Engineer: The target is the ribonuclease P protein component from Eubacteriales.

Target sequence: MKSSAIKENKVFRRLYHRGKSKAGASLVTYCMKNRRGETRVGITTSKKIGTAVERNRARRVIRAAFSQLEDGVTGWDLVFVARSRTTRVKMQVVLADMEKQLTALGVLSHEEHR

Starting binder: EAQVFEIKLSERMERVADRMYRSFYRDIRRLRRRFRRNGGSEAAFEAAEAAAEVELLFAIMRAMYILSLEEEEEEEEEEEEEEEEQ

Modelled complex:
């Protein structure tokens, strides 16, 4: 619940060192399976991708996109990295990109019939 | 349930990212001028730019990883900025 990890770079370090990554047109994703049963999501934005308002929007768009996919994601540590383009595209673009990336990484399954 | 958090960059990390982005944009301007001068395909330029940005982002993330290890050690010694950025 309260997991706003200011300077919690340890999750990122583990993901970078041992996880998998994929770049898409509007964002970059790092992932690693965890054994806690919970999914943890980090979002990173650099000041160079835009103004404070643009960065806030990028974070909101990434959160909104993930919220539409999260029911299909269980037991993963994820970090989404905003690109310059993340600040300029619609949420639907980020969602499609995120879904494609998570499917390719094995995080997300398109079907659930068991 | 998913727990969502923000990974904030330190000032040092932001300076590194700034330097890398500035170099990238300069290289891209130079590349675009060459494409225009020789009549090259805009699609080829856009693909090259997109690929270069991906490489830039991976390089930035590598730099952030290295710096996060150094900042952890320096933080114990120097009392640099902490979570009290509020």
């Amino acid at each position: 619940m309260k997991s706003s990890a200011i300077k919690e770079n340890k999750v990122f370090r583990r993901l970078y060192h041992r996880g998998k990554s994929k770049a898409g047109a509007s964002l970059v994703t790092y992932c690693m399976k965890n054994r806690r049963g919970e999914t943890r999501v980090g979002i990173t934005t650099s000041k160079k991708i835009g103004t404070a308002v643009e960065r806030n929007r990028a974070r909101r768009v990434i959160r909104a996109a993930f919220s539409q996919l999260e029911d299909g994601v269980t037991g993963w540590d994820l970090v989404f990295v905003a690109r310059s383009r993340t600040t300029r595209v619609k949420m639907q673009v980020v969602l499609a990109d995120m879904e494609k990336q998570l499917t390719a990484l094995g995080v997300l399954s398109h079907e659930e019939h068991r | 349930e998913a727990q969502v958090f923000e990974i904030k960059l330190s000032e040092r990390m932001e300076r590194v990212a700034d330097r890398m982005y500035r170099s990238f944009y300069r290289d891209i301007r130079r590349l675009r001028r060459r494409f225009r001068r020789n009549g090259g395909s805009e699609a080829a330029f856009e693909a090259a730019e997109a690929a270069a940005e991906v490489e830039l982002l991976f390089a930035i993330m590598r730099a952030m990883y290295i710096l996060s290890l150094e900042e952890e050690e320096e933080e114990e010694e120097e009392e640099e900025e902490e979570e009290e950025e509020q």

Analyst: All structures and outcomes here are model predictions, untested by experiment.

Engineer: Does the L9W variant weaken or strengthen the binder's association with the target?

Analyst: It is predicted to strengthen it greatly. The binder's loop residue Leu9 only touches target Ser46, whereas tryptophan lies against target Phe12 and hydrogen-bonds to Thr44. Indole offers a broad face and a hydrogen-bond donor, which probably suits this mixed aromatic and polar patch. This becomes the incumbent.

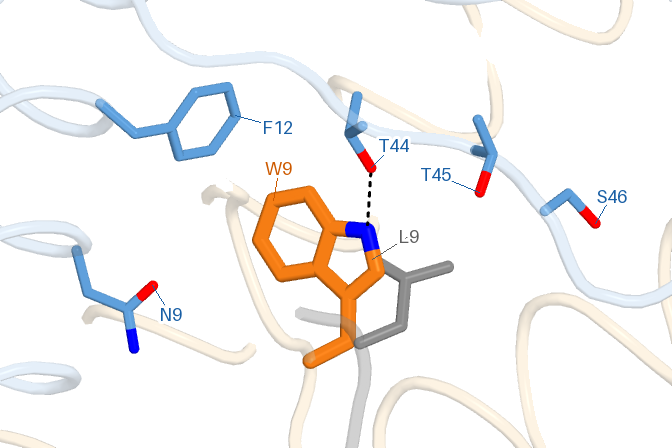
L9W beside target Phe12, Thr44 and Ser46, with the old side chain gray, the new orange and target residues blue. In every panel, a dashed line is a polar contact in that particular model; the discussion ignores those that don't recur across predictions.

Engineer: Would you expect E1G, E6K, D18L and V54I to destabilise the complex?

Analyst: Yes, it is likely much destabilised. Binder Glu6 and Asp18 lose their salt bridges to target Arg59 and Lys48, and Lys6 puts a positive charge beside Arg59. Ile54 adds contact with target Arg83, while position 1 hardly participates. The lost charge pairing is the likeliest cause, though no mutation is isolated.

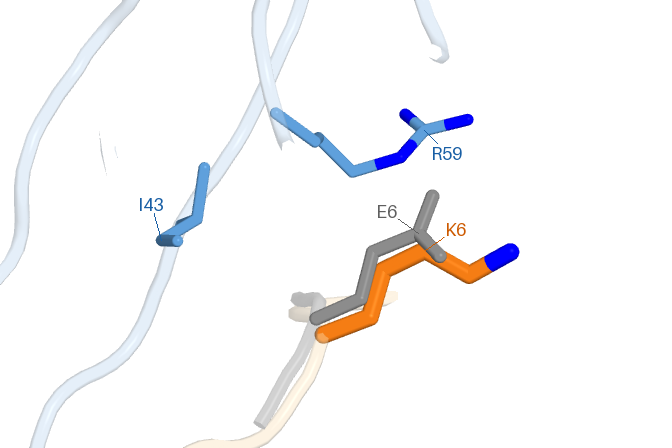
E6K with target Ile43 and Arg59.

Engineer: Is binding lower or higher after Y21Q and L57F?

Analyst: Much lower, by prediction. Tyr21, in the binder's first helix, covers target Ser46, Lys48 and Ile49, but glutamine keeps only Lys48. In its second helix, Phe57 meets target Val28 and Val81, abandoning Leu57's contact with Arg83. Either change could be responsible.

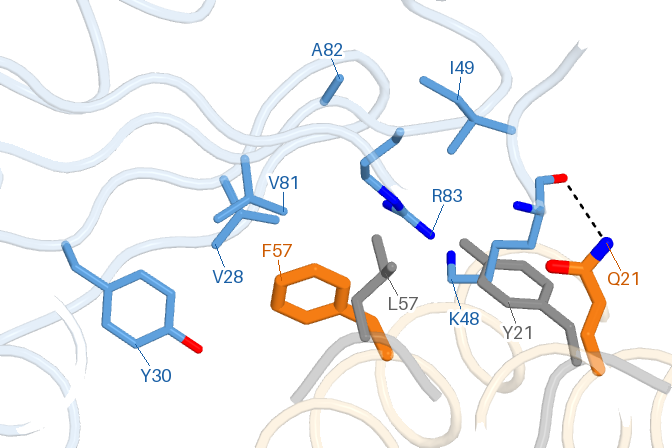
L57F and Y21Q with target Val28, Lys48, Ile49, Val81 and Arg83.

Engineer: Judge the R19A and S68G variant: does binding drop?

Analyst: No, predicted binding climbs, giving a new incumbent. Binder position 19 has no lasting target contact either way, and Gly68 mostly gives up serine's contact with target Arg13. Binder Phe5 and Ile7 now reach target Phe12 while Trp9 leaves it, but the contacts don't clearly explain the gain.

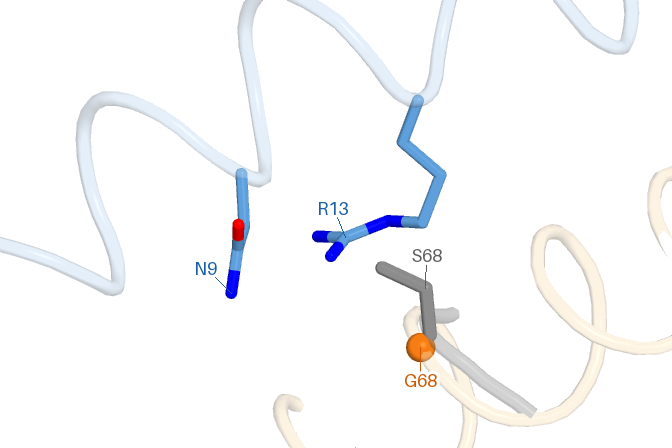
S68G with target Asn9 and Arg13.

Engineer: Do R62H and E83D weaken or strengthen the association?

Analyst: They weaken it in the model. Binder His62 gains a hydrogen bond to target Tyr16, which Arg62 does not steadily engage here, but binder Met61 loses that tyrosine. Binder position 83 stays off the interface. A new hydrogen bond need not mean a net gain.

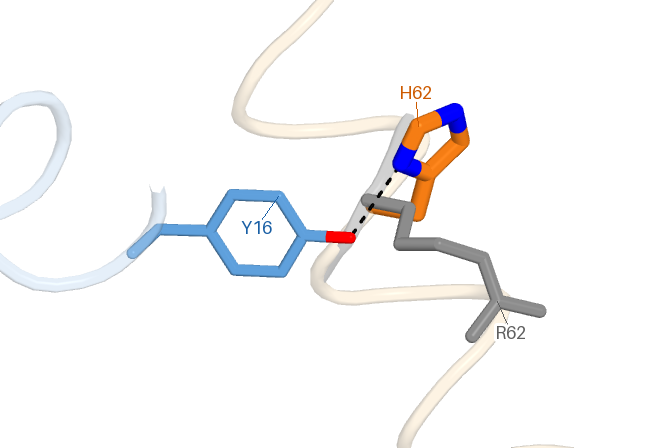
R62H with target Tyr16.

Engineer: Would you expect I7L to destabilise the complex?

Analyst: Yes, severe destabilisation is likely. Binder Ile7 pairs its backbone with target Ile43 and nestles among Phe12, Gly42, Thr44 and Val79. Leucine loses that pairing and sits by Asn9, Phe12 and Tyr16, and binder Ala2 and Gln3 let go of target Thr39. Isoleucine's beta-branching favors extended backbones, which may hold this loop along the target's strand.

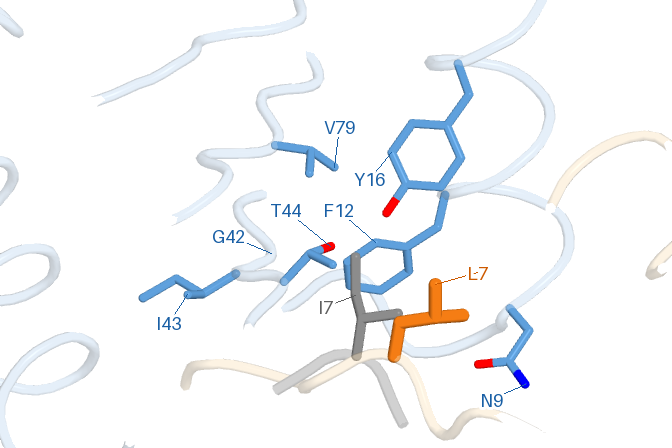
I7L with target Asn9, Phe12, Tyr16, Ile43 and Val79.

Engineer: Is binding lower or higher after F5Y, E6Q, F58V and L69F?

Analyst: Predicted binding is far lower, with no reliable placement of the binder. In the incumbent, Phe5 pairs with the target's strand, Glu6 bridges to target Arg59, Phe58 covers target Ser21, Ala23, Val28 and Tyr30, and Leu69 is peripheral. Losing the charge or the Phe58 ring could hurt, but the cause is unresolved.

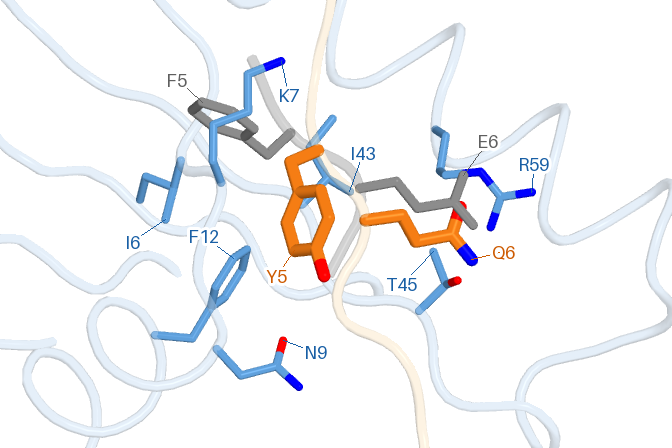
F5Y and E6Q with target Phe12, Ile43 and Arg59.

Engineer: Judge F5W, A17K and E83D: does binding drop?

Analyst: No, it is expected to climb, and this becomes the incumbent. Binder position 5 moves from target Glu8 and Phe12 to Ala5, Val41, Ile43, Arg63 and Phe66, keeping its backbone pairing with Ile43. Unlike alanine, binder Lys17 reaches the target, touching Ser46 and hydrogen-bonding to the Thr45 backbone. Binder Asp83 makes no steady contact. Either new attachment could help.

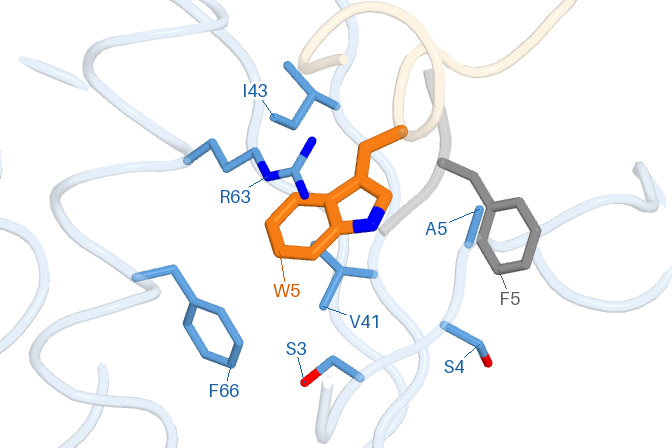
F5W with target Ala5, Val41, Ile43, Arg63 and Phe66.

Engineer: Do K17N and Y25E weaken or strengthen the association?

Analyst: They are predicted to weaken it. The shorter binder Asn17 hydrogen-bonds to target Ser46 instead of the Thr45 backbone, and Glu25 loses tyrosine's contact with target Lys48, forming no salt bridge in return. The pose also shifts, so the cost is hard to assign.

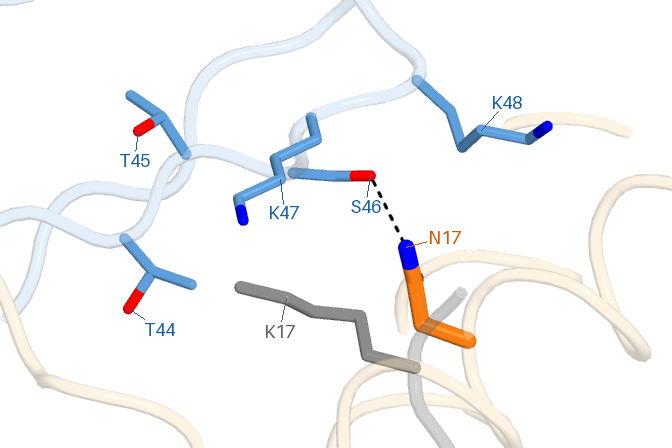
K17N with target Thr45, Ser46 and Lys48.

Engineer: Would you expect Q3R, K17E and A50S to destabilise the complex?

Analyst: Yes, it is likely destabilised. Binder Glu17 also trades the target's Thr45 backbone for Ser46. Ser50 adds a hydrogen bond to target Arg83, and position 3 stays marginal. The pose shifts, and binder Ile7 loses its pairing with target Ile43. Both Lys17 replacements hint that lysine helps, though neither comes alone.

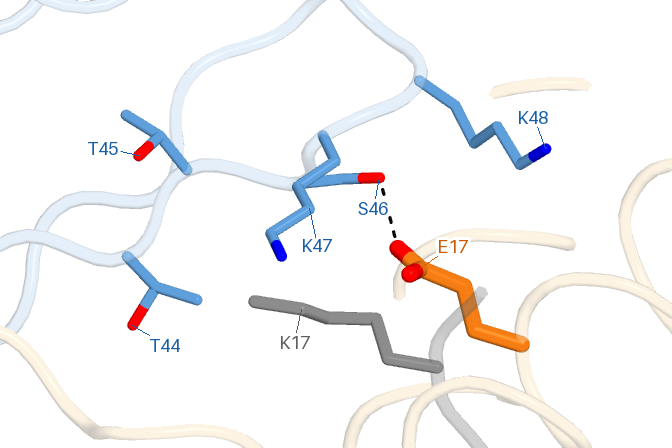
K17E with target Thr45, Ser46 and Lys47.

Engineer: Is binding lower or higher after R22D, V54T, L69V and E72A?

Analyst: Higher in the model, making a new incumbent. Binder Arg22 sits unfavorably near target Lys48, and aspartate turns that into a salt bridge. Thr54 swaps valine's contact with target Ala23 for a hydrogen bond to Arg83. Val69 and Ala72 only graze target Arg13, giving up a salt bridge from Glu72. The new polar pairings plausibly outweigh that loss.

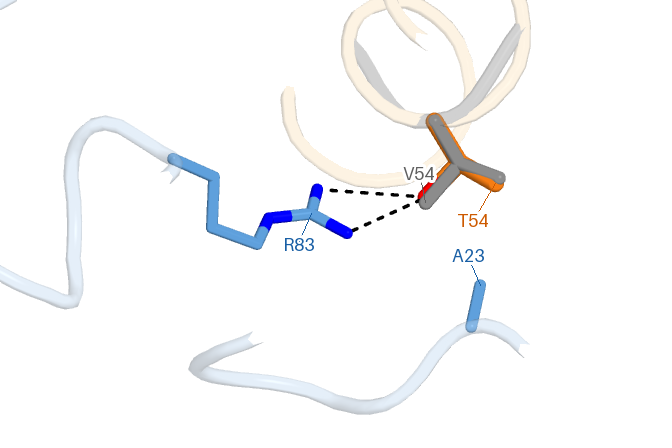
V54T with target Ala23 and Arg83.

Engineer: Judge W5F: does binding drop?

Analyst: No, predicted binding holds steady, and the incumbent stays. Binder Phe5 keeps target Ala5, Val41, Ile43 and Arg63, exchanging Phe66 for Met1 and Ser4. Either ring seems adequate here, so tryptophan's size may not explain the earlier gain.

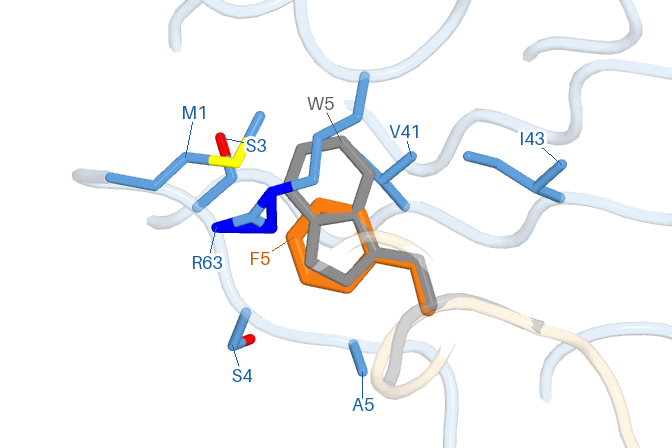
W5F with target Met1, Ser4, Val41, Ile43 and Arg63.

Engineer: Do E53K and R62L weaken or strengthen the association?

Analyst: They weaken it sharply in the prediction, leaving no dependable bound arrangement. In the incumbent, Glu53 forms a salt bridge with target Arg83 and hydrogen bonds with Ser84, while Arg62 rests against target Tyr16. Lysine would probably be repelled by Arg83, though R62L may contribute too.

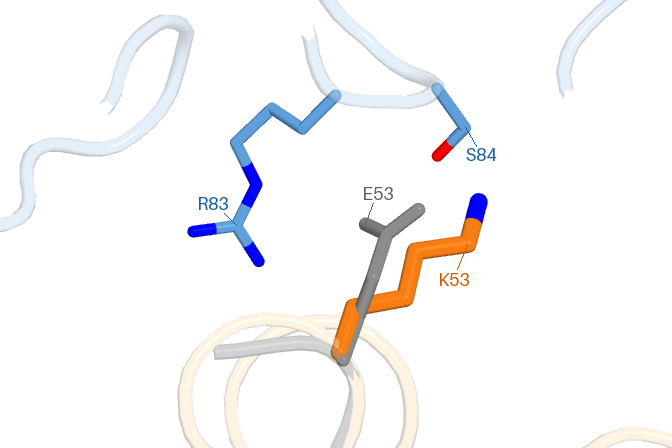
E53K with target Arg83 and Ser84, the variant laid onto the earlier design's pose.

Engineer: Would you expect M61Q to destabilise the complex?

Analyst: Yes, it is likely destabilised. Binder Met61 fits among target Phe12, Tyr30, Thr44 and Val81. Glutamine keeps Tyr30 but turns to hydrogen-bond with the Tyr16 backbone. A polar amide apparently suits this largely hydrophobic pocket less well.

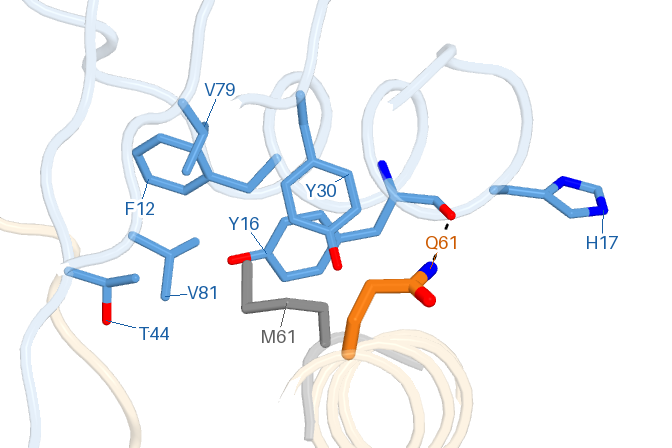
M61Q with target Phe12, Tyr16, Tyr30, Thr44 and Val81.

Engineer: Is binding lower or higher after A2K?

Analyst: Neither; it is predicted to be essentially the same, so the incumbent stays. Binder Ala2 touches target Arg59, Arg60 and Arg63, while lysine only brushes Arg63. The chain end can probably move away at little cost.

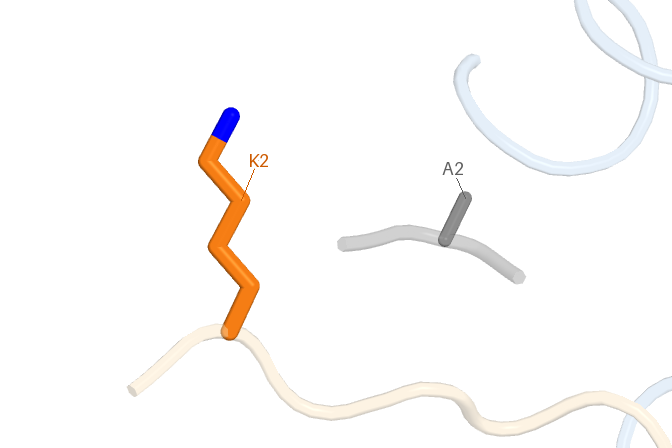
A2K, with the old binder laid onto the new pose and no target residue close enough to draw.

Engineer: Judge D18Q: does binding drop?

Analyst: No, it holds steady in the model, and the incumbent remains. Binder Asp18 forms a salt bridge with target Lys47 and touches Lys48, whereas glutamine scarcely reaches either. That bridge looks dispensable, perhaps because binder Asp22 still supplies negative charge nearby.

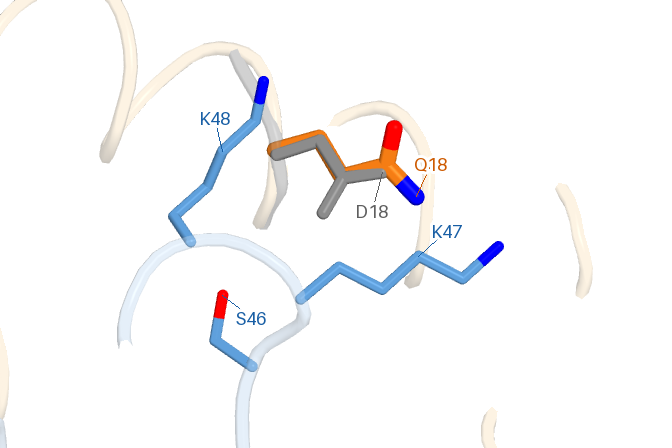
D18Q with target Ser46, Lys47 and Lys48.

Engineer: Which design is best overall?

Analyst: The incumbent carrying F5W, L9W, A17K, R19A, R22D, V54T, S68G, L69V, E72A and E83D, predicted to bind far better than the starting design.

Final binder: EAQVWEIKWSERMERVKDAMYDSFYRDIRRLRRRFRRNGGSEAAFEAAEAAAETELLFAIMRAMYILGVEEAEEEEEEEEEEDEEQ

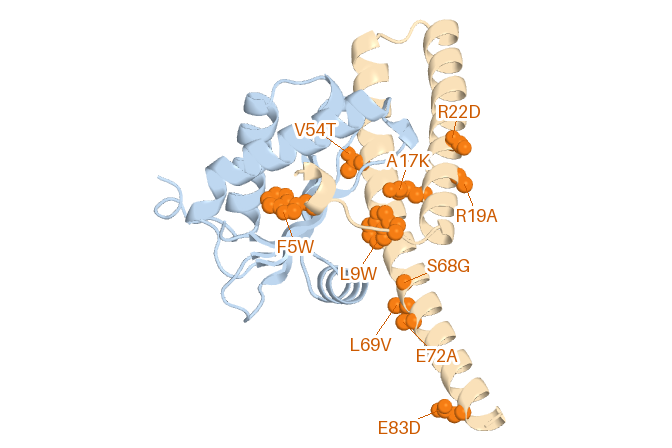
The final complex, with the target pale blue, the binder pale orange and side chains that differ from the start as orange spheres.

Engineer: What does this target want from a binder?

Analyst: The predictions favor a binder loop paired with the target's strand at Ile43, with an aromatic ring at position 5, isoleucine at 7 and tryptophan at 9. They also favor hydrophobic Met61 in the pocket by target Phe12, Tyr30 and Val81.

Evidence from combined mutations is less certain. It supports binder Glu6, Asp22 and Glu53 facing target Arg59, Lys48 and Arg83, respectively. It also supports keeping binder Lys17, Tyr21 and Tyr25 along the target's Thr45 to Ile49 stretch, and Thr54, Leu57 and Phe58 in the binder's second helix.

Binder positions 2 and 18 look tolerant. The predictions argue against leucine at 7, glutamine at 61 and, more tentatively, positive charge at 6, 22 or 53.